Scientist: Which surface of the target does this nanobody cover? The target is probable small nuclear ribonucleoprotein G.

Target sequence: MSKAHPPEVKKYMDKRMMLKLNGGRAVTGILRGFDPFMNVVLDDTVEECKDNTKNNIGMVVIRGNSIVMVEALDRV

Starting nanobody: EVQLVESGGGVVQPGRSLRLSCAASGFTFSDYTMHWVRQAPGKGLEWIGNIWSDGSTLYNPSLKSLVTISRDDSTNTLYLQMNSLRAEDTAIYYCARMIELTPDESDSDGKSYWGKGTLVTVSS

Predicted structure:
């Protein structure tokens, strides 16, 4: 159970979140949308690269089946 | 070359409805998730919603009752229907094919594509 249920994710709307994806990728961004399958849209998204550089990749969509872990960075 | 061209903007009175179009070319439109995003004067980008290749939609909860996104894959056209427009809906409206993050490093092409936008002004 690596994914949050939609009601749990709803309380994080407009909050910063960190997502760990399959394959060891990690991103942070502001949650702007989601669906029951945990597909999400993040804004102001930053990907942490292997050399500790951070790439601003803007607004992105993330397929729910790619998400391993979700962590709120802001209080809910 | 991926191209996205929005149209249908203009000046409208509060309370009216407006439908925007986005013509897509240079890629297999039916395979891609498409998004609408807007930017009000002096503000950041606000995501409106998206539509997946199967026609299912997701909306920004603050706008959900006011907008409808649709697509016509036979004409490679994305639509945004907006109802009960308010002055705060004044913005440049963009269609976009955004980066879709995957666990492997061979995602489609790793780029976002945006149109130039169409201006909607809601004014009495």
């Amino acid at each position: 159970m690596s994914k949050a249920h939609p009601p749990e994710v709803k309380k994080y709307m407009d909050k910063r979140m960190m997502l760990k994806l399959n394959g060891g990728r990690a991103v942070t961004g502001i949650l702007r949308g989601f669906d029951p399958f945990m597909n999400v849209v993040l804004d102001d998204t930053v990907e942490e690269c292997k050399d500790n550089t951070k790439n601003n990749i803007g607004m992105v969509v993330i397929r729910g089946n790619s998400i391993v872990m979700v962590e709120a960075l802001d209080r809910v | 070359e991926v191209q996205l061209v929005e149209s249908g903007g203009g000046v409208v009175q509060p309370g009216r409805s407006l439908r925007l179009s986005c013509a897509a070319s240079g890629f297999t439109f039916s395979d891609y998730t498409m998004h609408w995003v807007r930017q009000a004067p002096g503000k950041g980008l606000e995501w409106i919603g998206n539509i997946w290749s199967d026609g299912s939609t997701l909306y920004n909860p603050s706008l959900k009752s006011l907008v409808t996104i649709s697509r016509d894959d036979s004409t490679n056209t994305l639509y945004l229907q907006m109802n009960s427009l308010r002055a705060e809906d004044t913005a440049i409206y963009y269609c976009a094919r955004m980066i879709e993050l995957t666990p492997d490093e061979s995602d489609s092409d790793g780029k976002s594509y945006w149109g130039k936008g169409t201006l909607v002004t809601v004014s009495s």

Colleague: It covers mostly beta strands, with adjoining loops and a short helix, where hydrophobic and charged side chains mix. All structures and binding changes here are computed predictions, not laboratory measurements. Numbering runs sequentially along each chain, without an antibody scheme.

Scientist: Each step modifies the best design so far, the incumbent. What does Leu101Ile in the binder's CDR3 do?

Colleague: Predicted binding is improved, making this the incumbent. The starting design has no reliable placement, whereas Ile101 rests against target Leu21 and Ile62. Its main chain hydrogen-bonds to target Ser66 and to the backbone of Val61 and Arg63. Beta-branched isoleucine may favor the extended shape needed to pair with a strand.

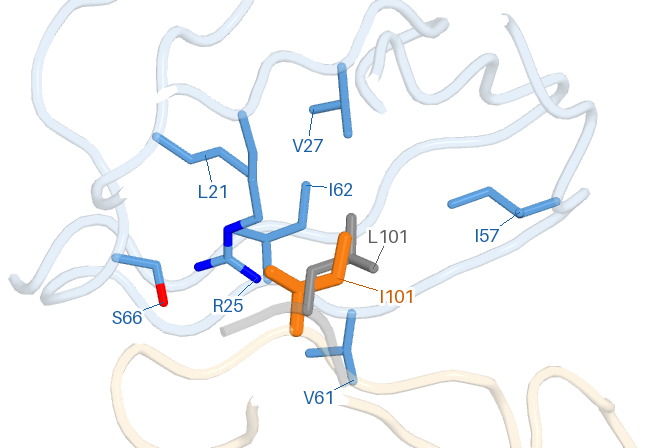
Leu101Ile, with the old side chain gray, the new one orange, and target residues including Leu21, Val61 and Ile62 blue. These views use one predicted model apiece and draw its polar contacts as dashes; the text goes by what most predictions agree on, which may be fewer bonds.

Scientist: And Asp107Gly, further along CDR3?

Colleague: Predicted binding is essentially unchanged, so the incumbent stays. Neither residue makes lasting contact with the target.

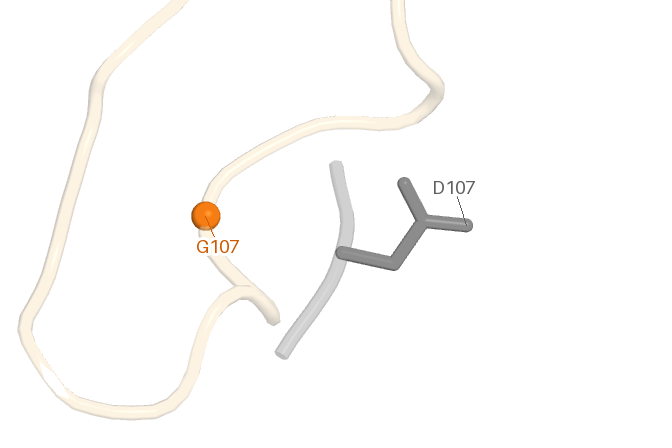
Asp107Gly, with the old binder overlaid on the new pose and no target residue near enough to draw.

Scientist: What about His35Tyr in CDR1?

Colleague: It reduces predicted binding and is dropped. Both rings lie against target Val61, so the contacts don't explain the loss.

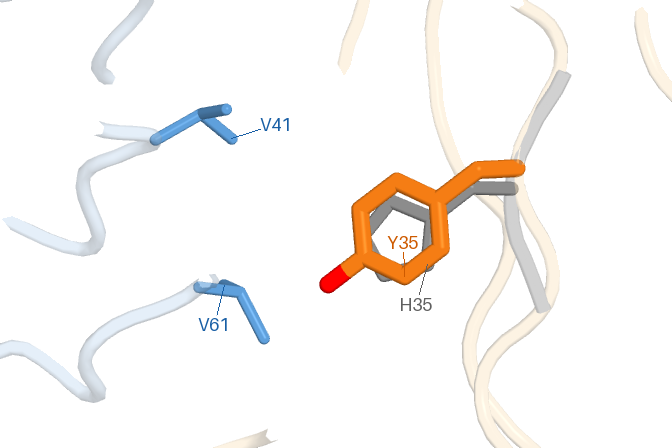
His35Tyr beside target Val41 and Val61.

Scientist: What happens with Glu105Thr/Asp107Gly in CDR3?

Colleague: The pair improves predicted binding and is carried forward. Binder Glu105 only grazes target Arg25, while Thr105 hydrogen-bonds to it through its backbone. The backbones of binder Gly107 and Ser108 also gain bonds to target Glu47. The loop may settle differently, though the glycine substitution alone makes no difference and threonine is untested alone.

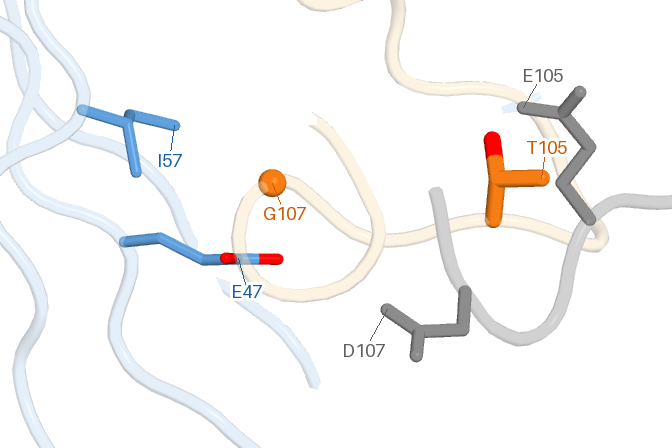
Glu105Thr/Asp107Gly with target Glu47 and Ile57.

Scientist: How does Ile99Phe in CDR3 fare?

Colleague: Predicted binding is sharply reduced, and Ile99 stays. Phenylalanine keeps the backbone bond to target Val61 but loses isoleucine's packing against Val60. Binder His35 and Trp52 also lose their contacts with target Val61 and Arg63, respectively, although binder Met98 reaches Val61. The bulky ring probably shifts the surrounding interface.

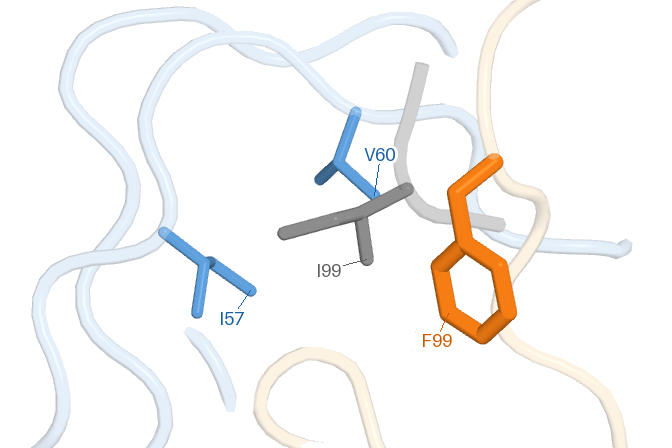
Ile99Phe near target Ile57 and Val60.

Scientist: And next door, Glu100Asp?

Colleague: That greatly reduces predicted binding. Binder Glu100 lies against target Val61 and Arg63 and forms a salt bridge with the arginine; with aspartate, the binder cannot be placed with confidence. The charge is the same, which suggests that glutamate's extra reach matters.

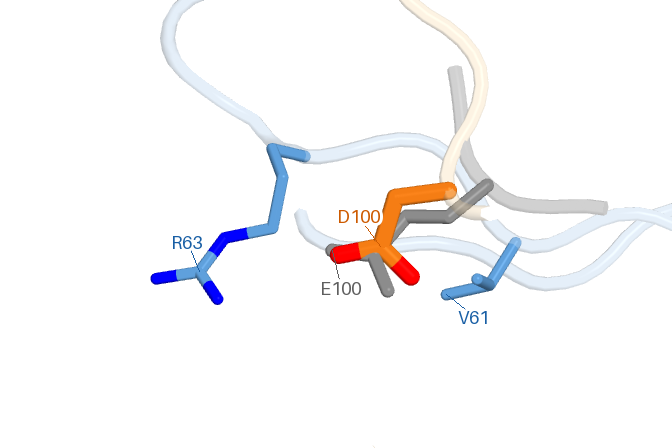
Glu100Asp with target Val61 and Arg63.

Scientist: What does Glu100Ala give?

Colleague: Another large reduction in predicted binding, so glutamate remains. Alanine merely brushes target Val61 and loses both the packing and the salt bridge with Arg63. This position seems to need length and charge together.

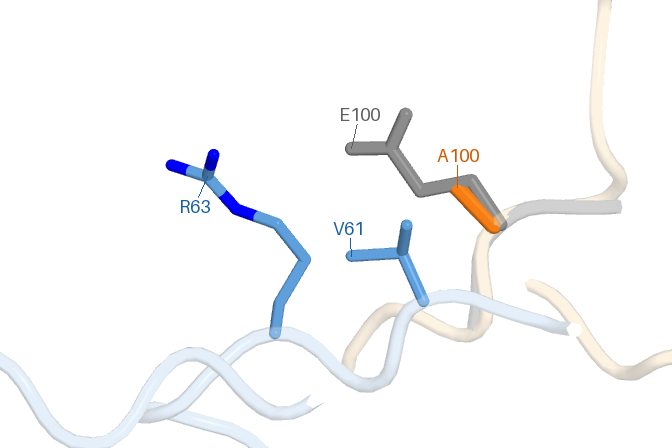
Glu100Ala beside target Val61 and Arg63.

Scientist: What about Ile101Met in CDR3?

Colleague: Predicted binding is strongly reduced. Methionine keeps the backbone pairing and the contact with target Ile62, and adds target Leu21, Val27 and Glu47, while binder Trp52 gains target Val61. Those contacts don't account for the decline; losing beta branching might.

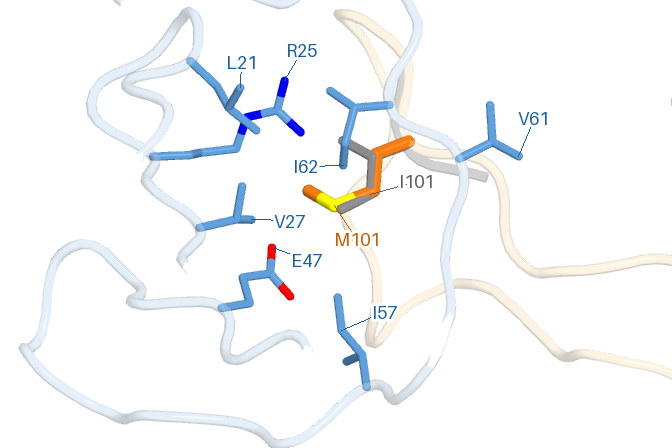
Ile101Met among target residues including Leu21, Val27, Glu47 and Ile62.

Scientist: And Ile101Gln?

Colleague: Here too, predicted binding is far lower. The incumbent's strand pairing gives way to an uncertain placement. A polar amide is plausibly a poor neighbor for hydrophobic target Ile62, and the binder keeps Ile101.

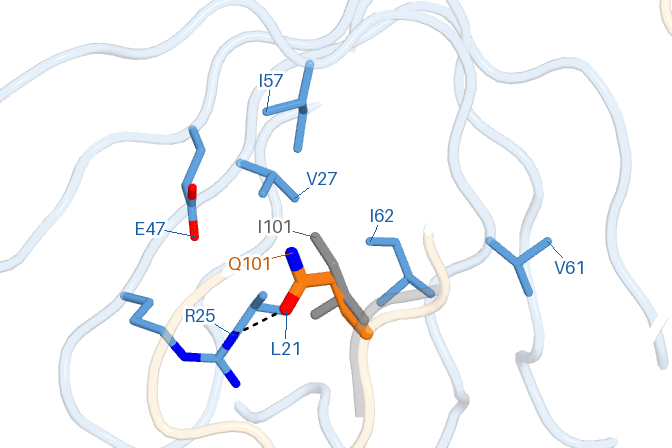
Ile101Gln with target residues including Leu21, Val61 and Ile62.

Scientist: Where does Thr102Tyr in CDR3 lead?

Colleague: To much reduced predicted binding, so it is discarded. Binder Thr102 touches target Arg63 and bonds through its backbone to target Arg25, but the tyrosine variant has no dependable pose. There may be too little room for a ring.

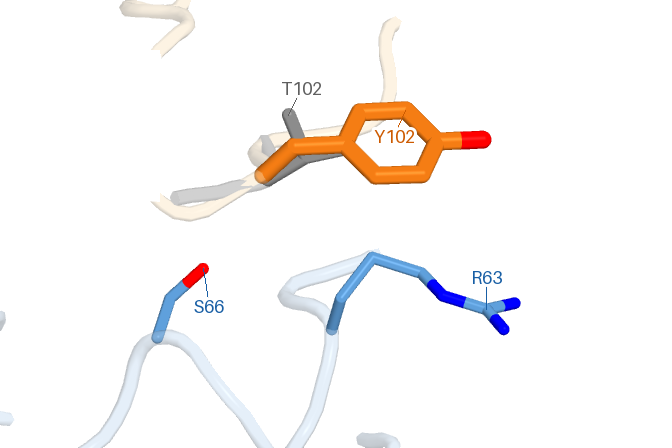
Thr102Tyr near target Arg63 and Ser66.

Scientist: What does Thr33Glu do in CDR1?

Colleague: Predicted binding is reduced, and Thr33 stays. Threonine has no persistent target contact, whereas glutamate forms a salt bridge with target Arg63. Binder Ile101 gains packing with target Val60, and binder Thr102 a backbone bond to target Ser66, but binder His35 loses target Val61. The new charge may compete with binder Glu100 for the same arginine.

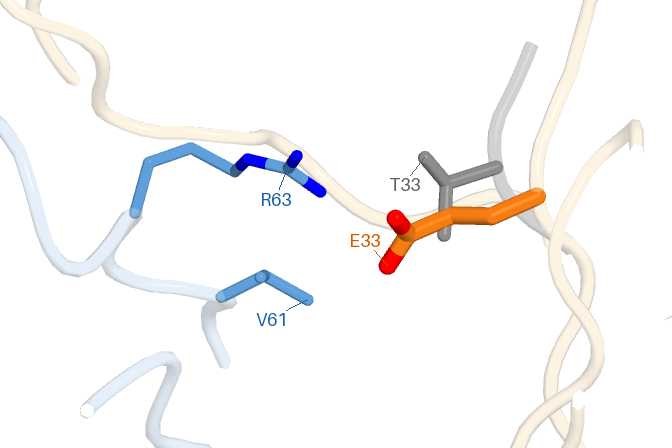
Thr33Glu with target Val61 and Arg63.

Scientist: And Pro103Arg in CDR3?

Colleague: It leaves predicted binding about the same and is not kept. Either residue sits against target Asn65 and Ser66 and bonds through its backbone to target Asn22. Arginine adds packing with that Asn22 and a hydrogen bond to the backbone of Asn65, and binder Trp52 meets target Val61, all without evident benefit.

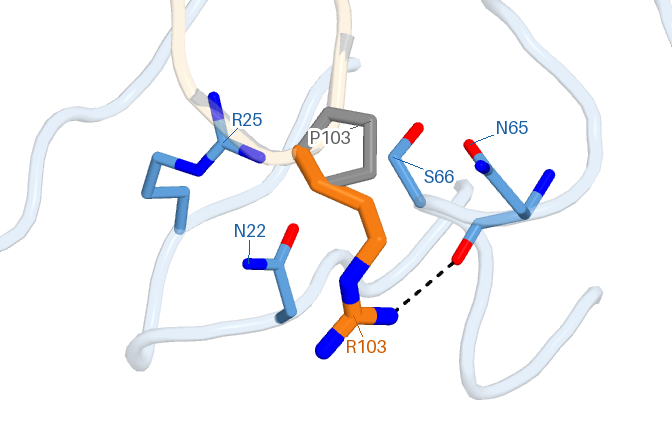
Pro103Arg beside target Asn22, Arg25, Asn65 and Ser66.

Scientist: How about Thr105Leu/Gly107Asp in the same loop?

Colleague: Together they reduce predicted binding, so the incumbent holds. Binder Leu105 trades the backbone bond to target Arg25 for packing against Asn22, and binder positions 107 and 108 lose their bonds to target Glu47. Target Ser66 loses contact with binder Pro103 but gains a backbone bond from binder Thr102. Looser anchoring of the loop may be responsible, though neither substitution can be singled out.

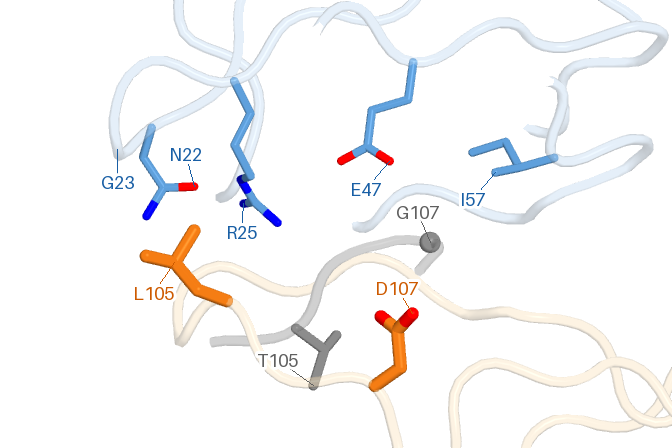
Thr105Leu/Gly107Asp with target residues including Asn22, Arg25 and Glu47.

Scientist: What is the result of Ile101Asp?

Colleague: Predicted binding is heavily reduced, and isoleucine is retained. Where Ile101 pairs with the target strand and touches its Ile62, aspartate yields no trustworthy pose. Burying a charge there is probably costly.

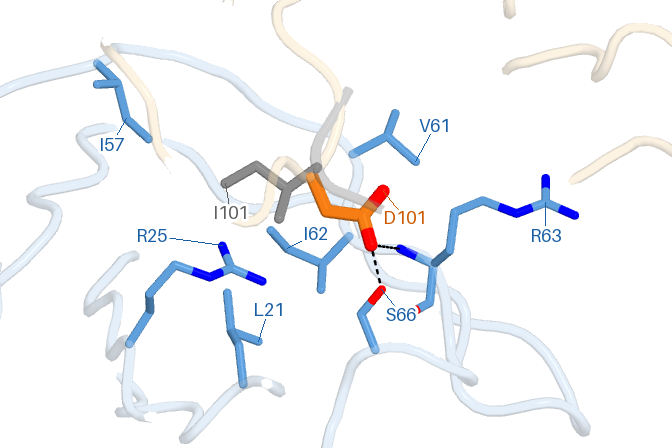
Ile101Asp among target residues including Leu21, Ile62 and Arg63.

Scientist: And Leu58Met in CDR2?

Colleague: Predicted binding is greatly improved, giving a new incumbent. Leucine contacts only target Asp35, while methionine extends across target Phe34, Asp35 and Asn39. Binder Trp52 also gains contact with target Val61. The longer, flexible side chain likely follows this strand surface more closely.

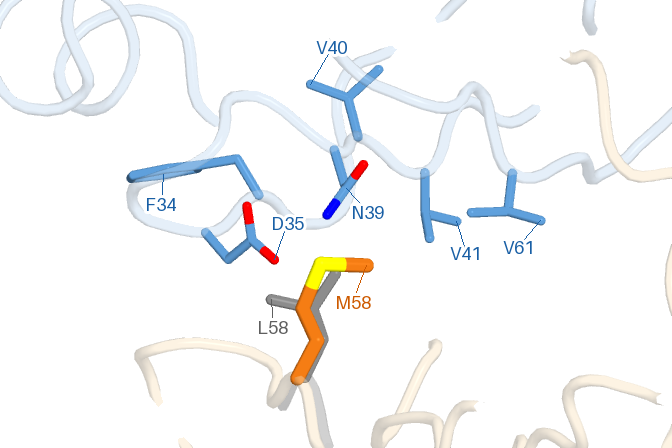
Leu58Met with target residues including Phe34, Asp35 and Asn39.

Scientist: What about Ile99Pro/Gly107Arg in CDR3?

Colleague: Predicted binding is roughly unchanged, so neither is adopted. Binder Pro99 loses target Ile57 but keeps the packing with Val60 and the backbone bond to Val61, presumably through its carbonyl, since proline has no amide hydrogen. Binder Arg107 exchanges the bond to target Glu47 for contact with Cys49, and binder Ile101 gains target Leu21 and Val60. Gains and losses may cancel.

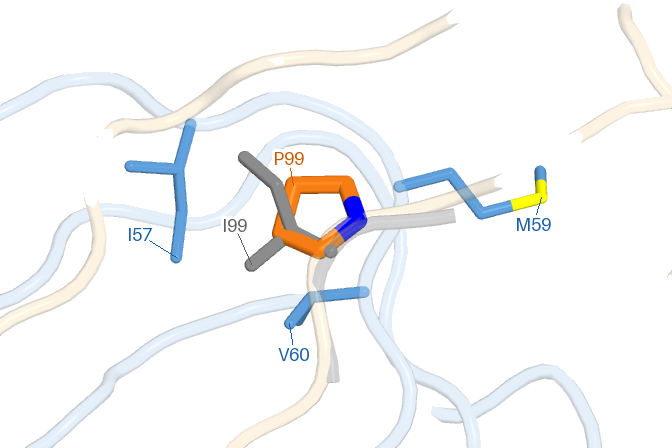
Ile99Pro near target Ile57, Met59 and Val60.

Scientist: Which design is best overall?

Colleague: The one carrying Leu58Met/Leu101Ile/Glu105Thr/Asp107Gly. Its predicted binding is greatly improved over the start, and its interface is modelled with confidence.

Final sequence: EVQLVESGGGVVQPGRSLRLSCAASGFTFSDYTMHWVRQAPGKGLEWIGNIWSDGSTMYNPSLKSLVTISRDDSTNTLYLQMNSLRAEDTAIYYCARMIEITPDTSGSDGKSYWGKGTLVTVSS

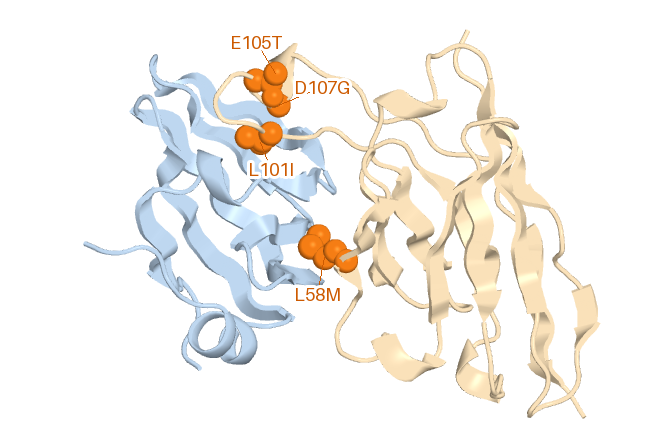
The final complex, with the target pale blue, the binder pale orange, and side chains that differ from the start as orange spheres.

Scientist: So what does this target want from a binder?

Colleague: The predictions favor a CDR3 that pairs its backbone with target Val61 and Arg63. On the binder, that means isoleucine at 101, glutamate at 100 to reach the arginine, a small residue like threonine at 102, and a compact hydrophobic one at 99. Binder Thr105 and Gly107 together suit target Arg25 and Glu47, although arginine at 107 is tolerated alongside Pro99. Position 103 accepts proline or arginine.

Outside CDR3, they favor histidine at binder position 35 and methionine at 58, the latter spanning target Phe34, Asp35 and Asn39. Binder framework residues Val37, Leu45 and Trp47 cover target Met59, though no step tests them.

They disfavor aromatic rings at binder positions 99 and 102, tyrosine at 35, glutamate at 33, shorter side chains at 100, and methionine or polar residues at 101. Extra contacts alone do not ensure better predicted binding; the fit of each side chain appears to matter more.